# Designing a nanobody against a Paraglaciecola GIY-YIG protein

The target was a GIY-YIG domain-containing protein from Paraglaciecola.

Target sequence: MQPWFLYIIENKYQHYYTGICKDLSKRFAQHQSSGPLCAKALRGKGPLKMIYAVSLVDHSDALKMELWVKKLTKAKKIQLISGKLACPFDVKLASIVTL

Starting nanobody, numbered sequentially along the chain: EVQLVESGGGLVQPGGSLRLSCAASGFTFSNYNMAWYRQAPGKGRELVAGISVVSQTKYADSVKGRFTISRDNAKNTLYLQMNSLRPEDTAVYYCAALRFRSGLTLPEPDYWGQGTLVTVSS

Structure prediction before any mutation:
């Protein structure tokens, strides 16, 4: 059973994009390329930064979490990213190294 | 068994360059954030550079512009290119791997290498 990931990308205008995928490296490279596999909302808005990523047990949980995150205000997304918001899903953090 | 094995350390003159490598085994390398730390004699261990699973990087202020972290997921290898070396860069350099955490904890390395010594001296 392969995990699914939920991620949040920040564009150059500091707007947040939420998505899910099976391979974080491949999906981020697709978005960074601004090519046909890049989400329309991110196209031409690089440099991009993946600011949050978590793994979920399957696709169903990833879809449910995606809907939940998309309804959050930006302030709540910032709390989620910093670990200050209670998350109703069983996730493991896959986000970037914090310096 | 997880192993992180550093190499490439040595003695170099100020202004010189070194490239460190870290060969990783025993885990799925592409799923881990990776970092280099260093520890000078008599001092605490400090973060030098980090690189995420999506190759986003961060650097300590003291090394920005001089050091470059990179990774090769096909070779399970982490690199640190160190240019314009200074005597204060003298330290044991450690490779570190950081895996998934719950969203309520700050990331800390799960695995450490044994270190490779870098000495910058005339």
């Amino acid at each position: 059973m392969q995990p699914w990931f939920l991620y949040i990308i920040e564009n150059k205008y500091q707007h947040y994009y939420t998505g899910i995928c099976k391979d974080l490296s491949k999906r981020f490279a697709q978005h960074q390329s601004s090519g046909p596999l890049c989400a329309k909302a991110l196209r031409g808005k690089g440099p991009l930064k993946m600011i949050y990523a978590v793994s979920l047990v399957d696709h169903s949980d990833a879809l449910k979490m995606e809907l939940w995150v998309k309804k959050l205000t930006k302030a709540k997304k910032i709390q989620l990213i910093s670990g200050k918001l209670a998350c109703p899903f069983d996730v493991k953090l896959a986000s970037i190294v914090t310096l | 068994e997880v192993q992180l094995v550093e190499s490439g350390g040595g003695l170099v003159q100020p202004g010189g360059s070194l490239r460190l490598s870290c060969a990783a085994s025993g885990f799925t390398f592409s799923n881990y954030n990776m970092a280099w730390y260093r520890q000078a004699p008599g001092k605490g261990r400090e973060l030098v550079a980090g690189i995420s699973v999506v190759s986003q990087t961060k650097y300590a202020d003291s090394v920005k512009g001089r050091f470059t972290i990179s990774r090769d997921n096909a070779k399970n290898t982490l690199y640190l290119q160190m240019n314009s070396l200074r005597p204060e860069d003298t330290a044991v350099y450690y490779c570190a791997a950081l895996r998934f955490r719950s969203g309520l904890t700050l990331p800390e390395p799960d695995y450490w290498g044994q270190g490779t010594l870098v000495t910058v001296s005339s």

All structures and binding effects here were computed, not measured, and may be mistaken.

## 1. G50M, S52V and V54L

Together, G50M, S52V and V54L were predicted to make the binder less potent than the starting design, the initial running best. All three added hydrophobic bulk to the binder's CDR2 loop. Neither design could be placed reliably on the target, so contacts could not explain the drop.

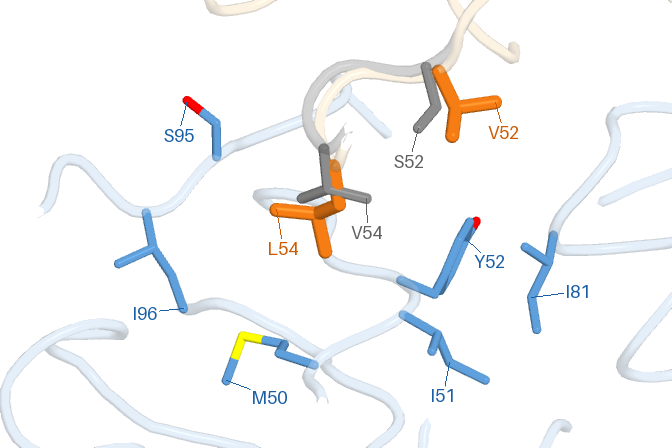
V54L and S52V near target M50, I81 and S95, with the old binder overlaid on the new pose (old side chains gray, new ones orange, target residues blue). Each close-up shows one of several predicted models, with close polar atoms joined by dashes; only those that persist from model to model count as bonds in the text.

## 2. Q56I, P107E and E108D

The predicted affinity conferred by Q56I in CDR2, with P107E and E108D in CDR3, trailed that of the running best. CDR2 lost a polar amide, while CDR3 traded a rigid proline for extra negative charge. The binding mode remained unresolved.

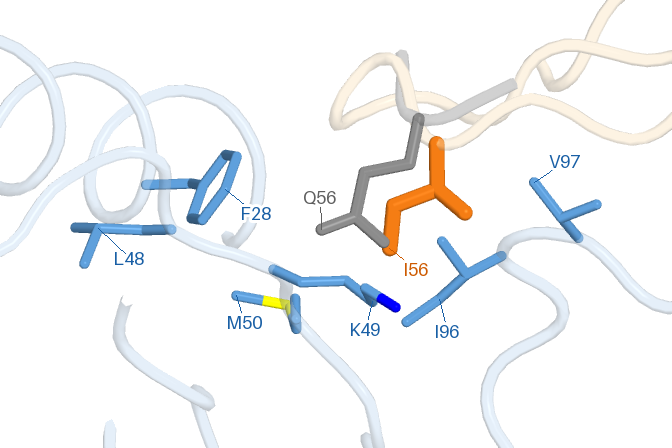
Q56I beside target F28, M50 and V97.

## 3. Q56W, L104T and P107L

The binder bearing Q56W, L104T and P107L was modelled to engage the target less tightly than the running best. It gained a large aromatic ring in CDR2 and shifted hydrophobic bulk along CDR3, again without a dependable interface to interpret.

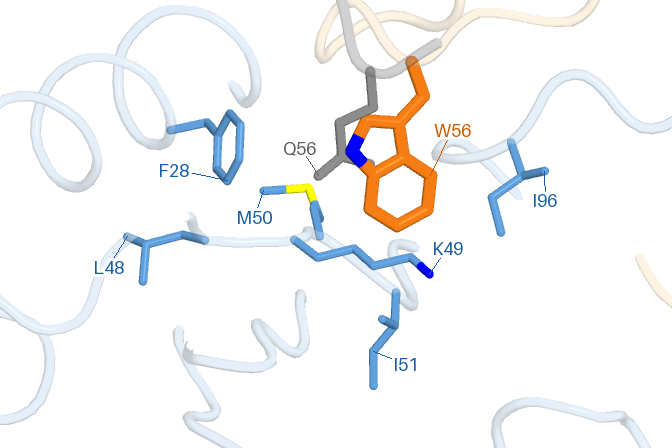
Q56W with target F28, K49 and M50.

## 4. V54W, K58Y and P107L

Combining V54W, K58Y and P107L left the binder less potent than the running best in the predictions. New aromatics in CDR2 and a leucine in CDR3 offered more surface to bury, yet no clear docking emerged. The starting design stayed.

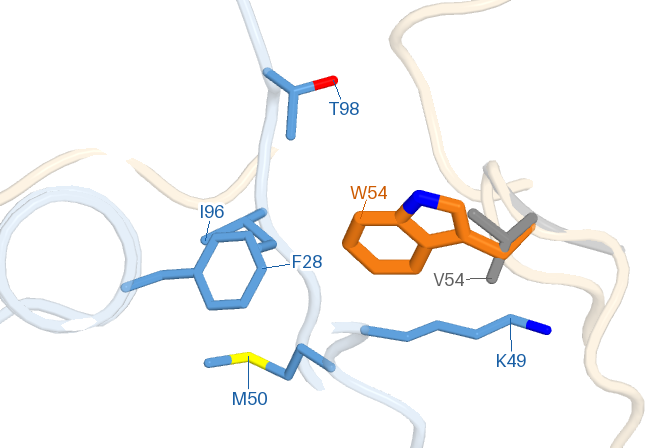
V54W near target F28, K49 and M50, with the old binder overlaid on the new pose.

## 5. S52D, L98I and G103S

The computed affinity conferred by S52D, L98I and G103S far exceeded that of the running best, and all three were carried forward. The binder now had a well-defined position against the target's C-terminal loop.

In CDR2, D52 hydrogen-bonded to target S95 and rested against S95 and V97; a carboxylate is a good acceptor for a serine hydroxyl. In CDR3, I98 made hydrophobic contact with target I96, while S103 only grazed target L93. The changes arrived together, so none could take sole credit.

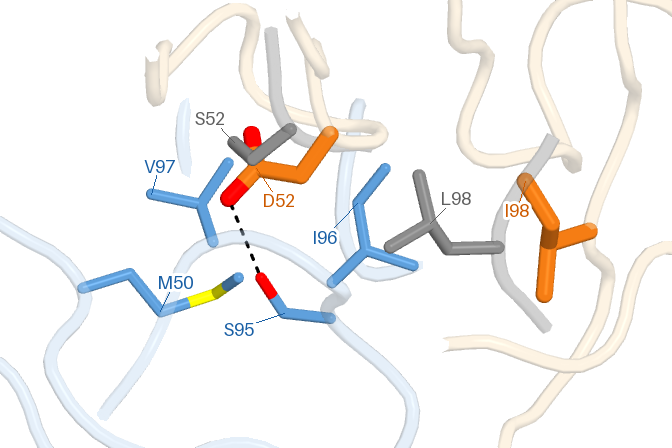
S52D and L98I with target S95, I96 and V97.

## 6. N33D, I98L and F100M

With N33D, I98L and F100M, the binder was expected to hold the target far less tightly than the new running best. Its placement became uncertain.

In CDR1, N33 had hydrogen-bonded to the backbone of target A94 and I96, and aspartate lacks asparagine's ability to donate such bonds. In CDR3, I98 had met target I96, and F100 had nestled among target F5, S55, K92 and A94. Losing the donor, the isoleucine's shape or the aromatic ring could each have mattered.

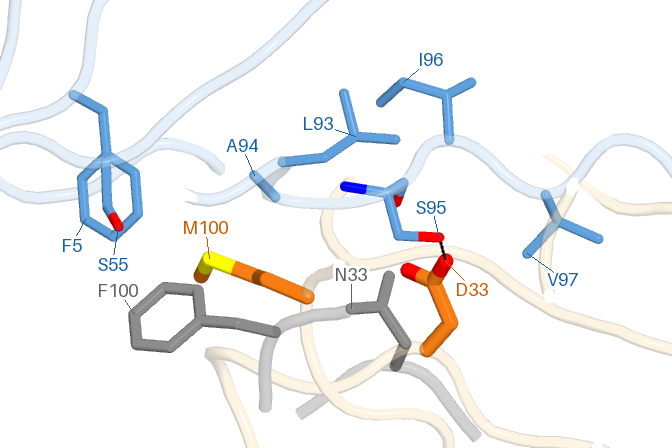
F100M and N33D among target F5, S55, A94 and I96.

## 7. P107R

P107R, in CDR3, was predicted to render the binder far less potent than the running best. The proline had leaned on target I96, whereas arginine found no lasting partner.

Elsewhere, binder N33 lost its hydrogen bond to target A94 and its packing against I96, and binder D52 lost its bond to target S95. New contacts from binder D52, V54 and Q56 to target I96, S25 and F28, respectively, apparently did not compensate. The long, charged side chain may have shifted the wider interface.

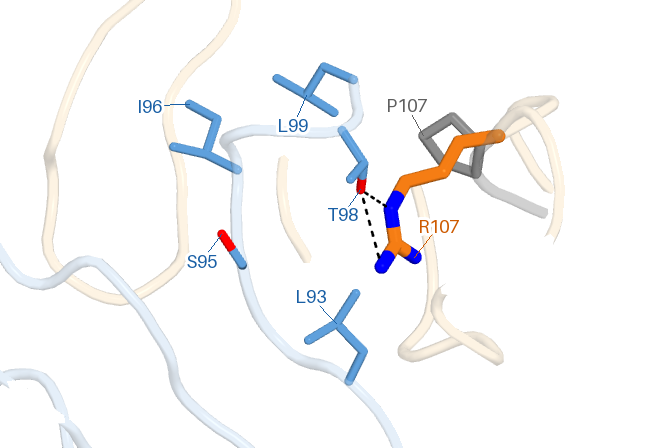
P107R near target L93, I96 and L99.

## 8. D52A

The modelled affinity with D52A fell far short of the running best's. Alanine removed the CDR2 carboxylate that had bonded to target S95 beside V97, and the complex lost its defined arrangement. This isolated change suggested that the aspartate was an anchor.

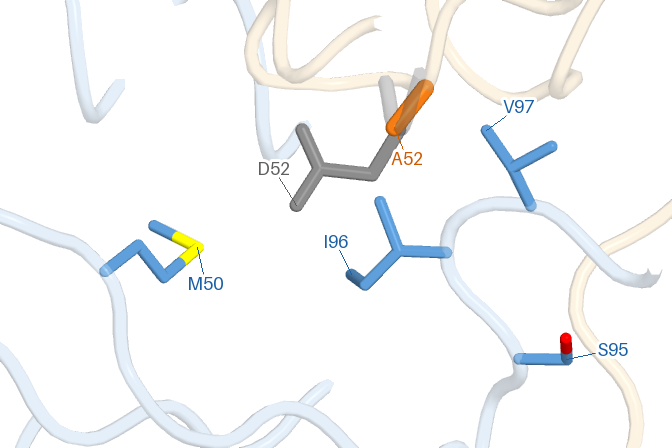
D52A beside target S95 and V97.

## 9. Q56W

The binder bearing Q56W alone was computed to engage the target far less tightly than the running best. This CDR2 glutamine had hydrogen-bonded to the backbone of target M50, in a strand, and lain against M50 and V97. With tryptophan, no reliable docking remained, perhaps because a bulky ring could not reproduce the slender amide's fit.

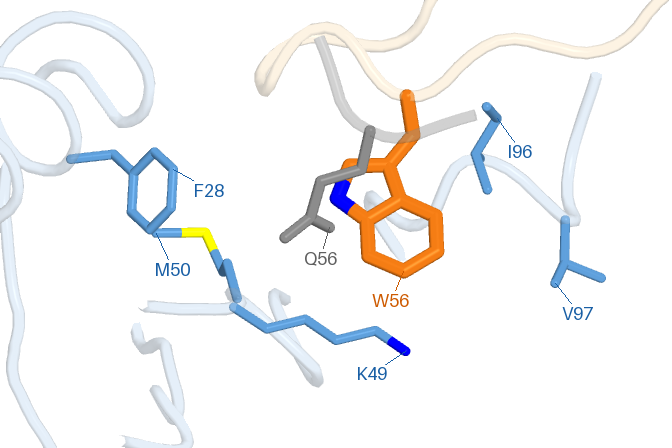
Q56W with target K49, M50 and V97.

## 10. N33M, V54W and Q56I

N33M, V54W and Q56I were expected to make the binder far less potent than the running best. The amides at binder positions 33 and 56, both bonded to target backbone, became nonpolar groups. Binder V54, which had fitted against target F28 and M50, became much larger. Any of these might explain why the binding mode dissolved.

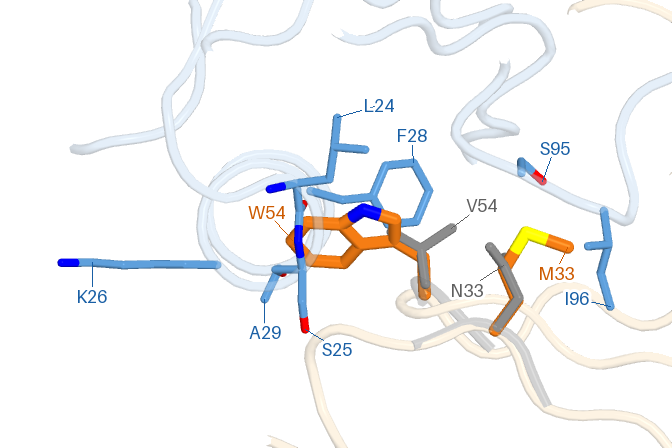
V54W and N33M near target S25, F28, S95 and I96, with the variant overlaid on the earlier design's pose.

## 11. L104R

The predicted affinity conferred by L104R exceeded that of the running best, and the change was kept. This CDR3 leucine had touched target L93 and L99. Arginine preserved those contacts, reached target S82 and G83, and hydrogen-bonded to the backbone of L80 and I81. Binder K58 also gained a bond to the backbone of target I96.

Arginine plausibly suited the site because its hydrocarbon stem can lie against leucines while its charged tip reaches the carbonyls at a helix end.

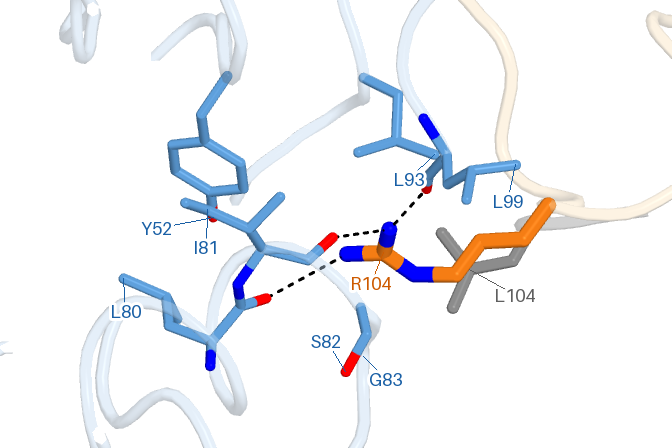
L104R among target L80, I81, S82, G83, L93 and L99.

## 12. V54I, R101L and R104T

Carrying V54I, R101L and R104T, the binder was modelled to grip the target far less tightly than the updated running best. It no longer had a trustworthy placement.

Threonine was probably too short for the bonds binder R104 had made to target L80 and I81. However, V54I also added bulk beside target F28 and M50, and R101L replaced a CDR3 residue that had bonded to target L93 and I96, so the cause was not isolated.

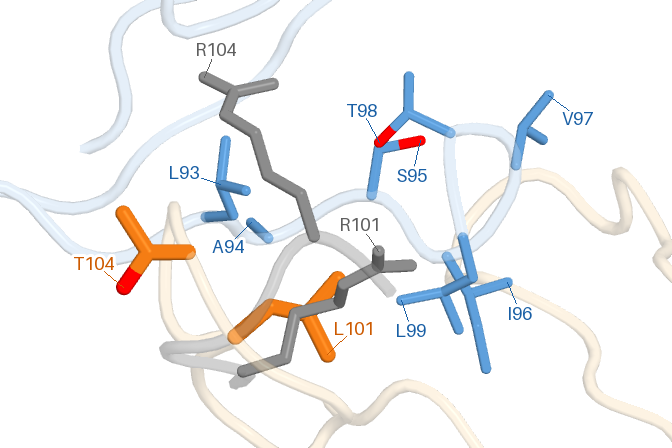
R101L and R104T near target L93, I96 and L99.

## 13. Q56N

Q56N rendered the binder far less potent than the running best in the predictions, leaving its position unsettled. Asparagine kept the amide but was one methylene shorter. The bond to target M50 and the contact with V97 therefore seemed to require glutamine's reach.

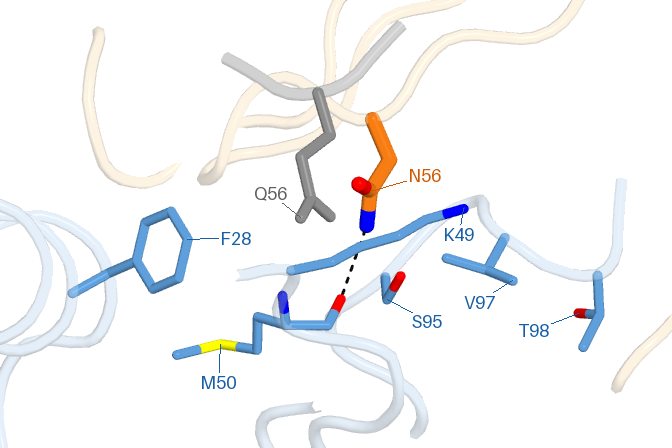
Q56N beside target F28, M50 and V97.

## 14. R99W

The computed affinity with R99W lagged far behind that of the running best. This CDR3 arginine had only brushed target P3, F5 and A94, yet the tryptophan variant could not be docked convincingly. Such light contacts did not explain the loss; crowding or an altered loop shape might.

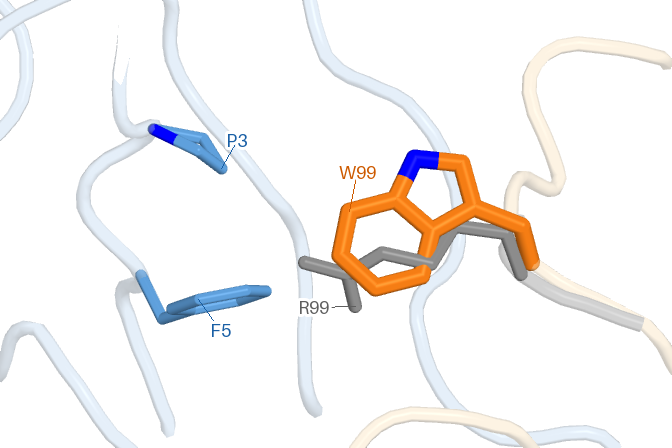
R99W near target P3 and F5, with the variant overlaid on the earlier design's pose.

## 15. R101L, S103G and P107G

The binder bearing R101L, S103G and P107G was predicted to engage the target more tightly than the running best, which it replaced. L101 kept the backbone-to-backbone hydrogen bond with target L93 and the packing against L93 and I96. It gave up arginine's bond to I96 but reached target L99, suiting this hydrophobic patch.

Also in CDR3, G103 still skimmed target L93, and R104 lost its bond to target L80. G107 made no consistent contact, but neighbouring L106 now met target I96. Glycine's flexibility may have allowed an adjustment that arginine at position 107 had not, though the three changes' contributions could not be separated.

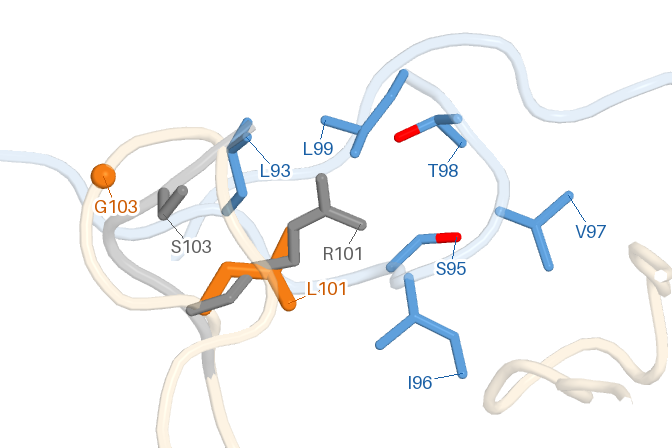
R101L and S103G with target L93, I96 and L99.

## 16. D52S, Q56I and L101R

D52S, Q56I and L101R were computed to leave the binder far less potent than the running best. They removed the carboxylate facing target S95, the amide bonded to M50 and the leucine touching L99, and no clear binding mode survived. Since R101 had been compatible with a defined interface earlier, the CDR2 changes were the likelier cause.

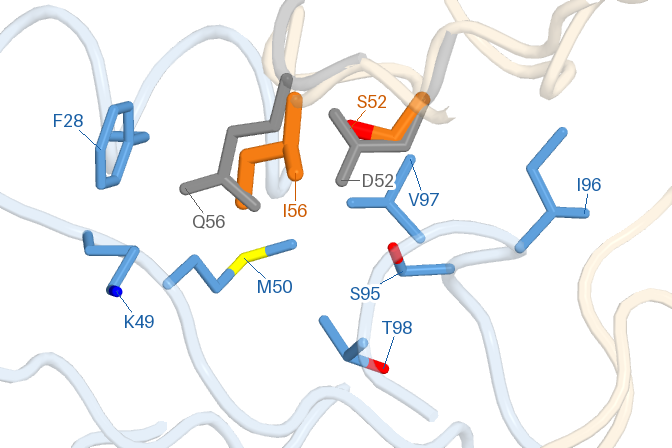
Q56I and D52S near target M50, S95 and V97, with the variant overlaid on the earlier design's pose.

## What this target wants from a binder

The best design overall was variant 15, predicted to bind far better than the start. It carried S52D, L98I, R101L, L104R and P107G, with position 103 back at glycine.

Final sequence: EVQLVESGGGLVQPGGSLRLSCAASGFTFSNYNMAWYRQAPGKGRELVAGIDVVSQTKYADSVKGRFTISRDNAKNTLYLQMNSLRPEDTAVYYCAAIRFLSGRTLGEPDYWGQGTLVTVSS

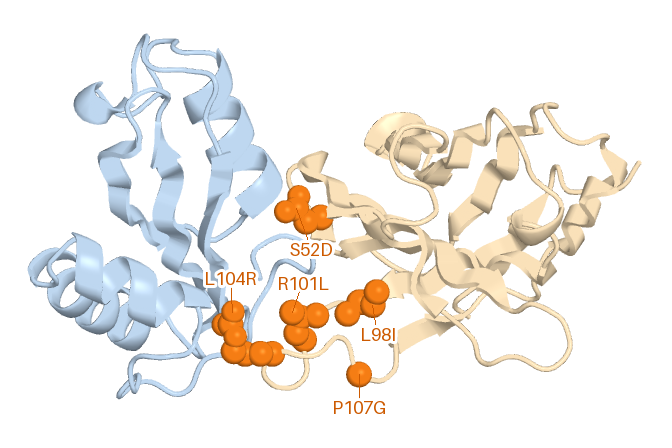
The final complex, with the target pale blue, the binder pale orange and side chains that differ from the start as orange spheres.

The predictions favored a binder that held the target's C-terminal loop, K92 to L99, with both polar and hydrophobic groups. The preferred polar residues were asparagine at binder position 33 for the backbone of target A94 and I96, aspartate at 52 for S95, and glutamine at 56 for the nearby M50 backbone. Arginine at 104 extended the interface to the helix end around target I81.

Hydrophobic side chains filled out the modelled interface. Binder I98, L101 and L106 gathered around target I96, binder F100 lay by target F5, and binder V53 and V54 met target L24 and F28, respectively.

The predictions disfavored removing the carboxylate at binder position 52, shortening Q56 or making it hydrophobic, and placing tryptophan at 99 or arginine at 107. Replacing N33 or enlarging V54 also fared poorly, though only ever alongside other changes. Every variant that added hydrophobic bulk to CDR2 lost ground, suggesting that this part of the site rewards well-placed hydrogen bonds over extra nonpolar surface.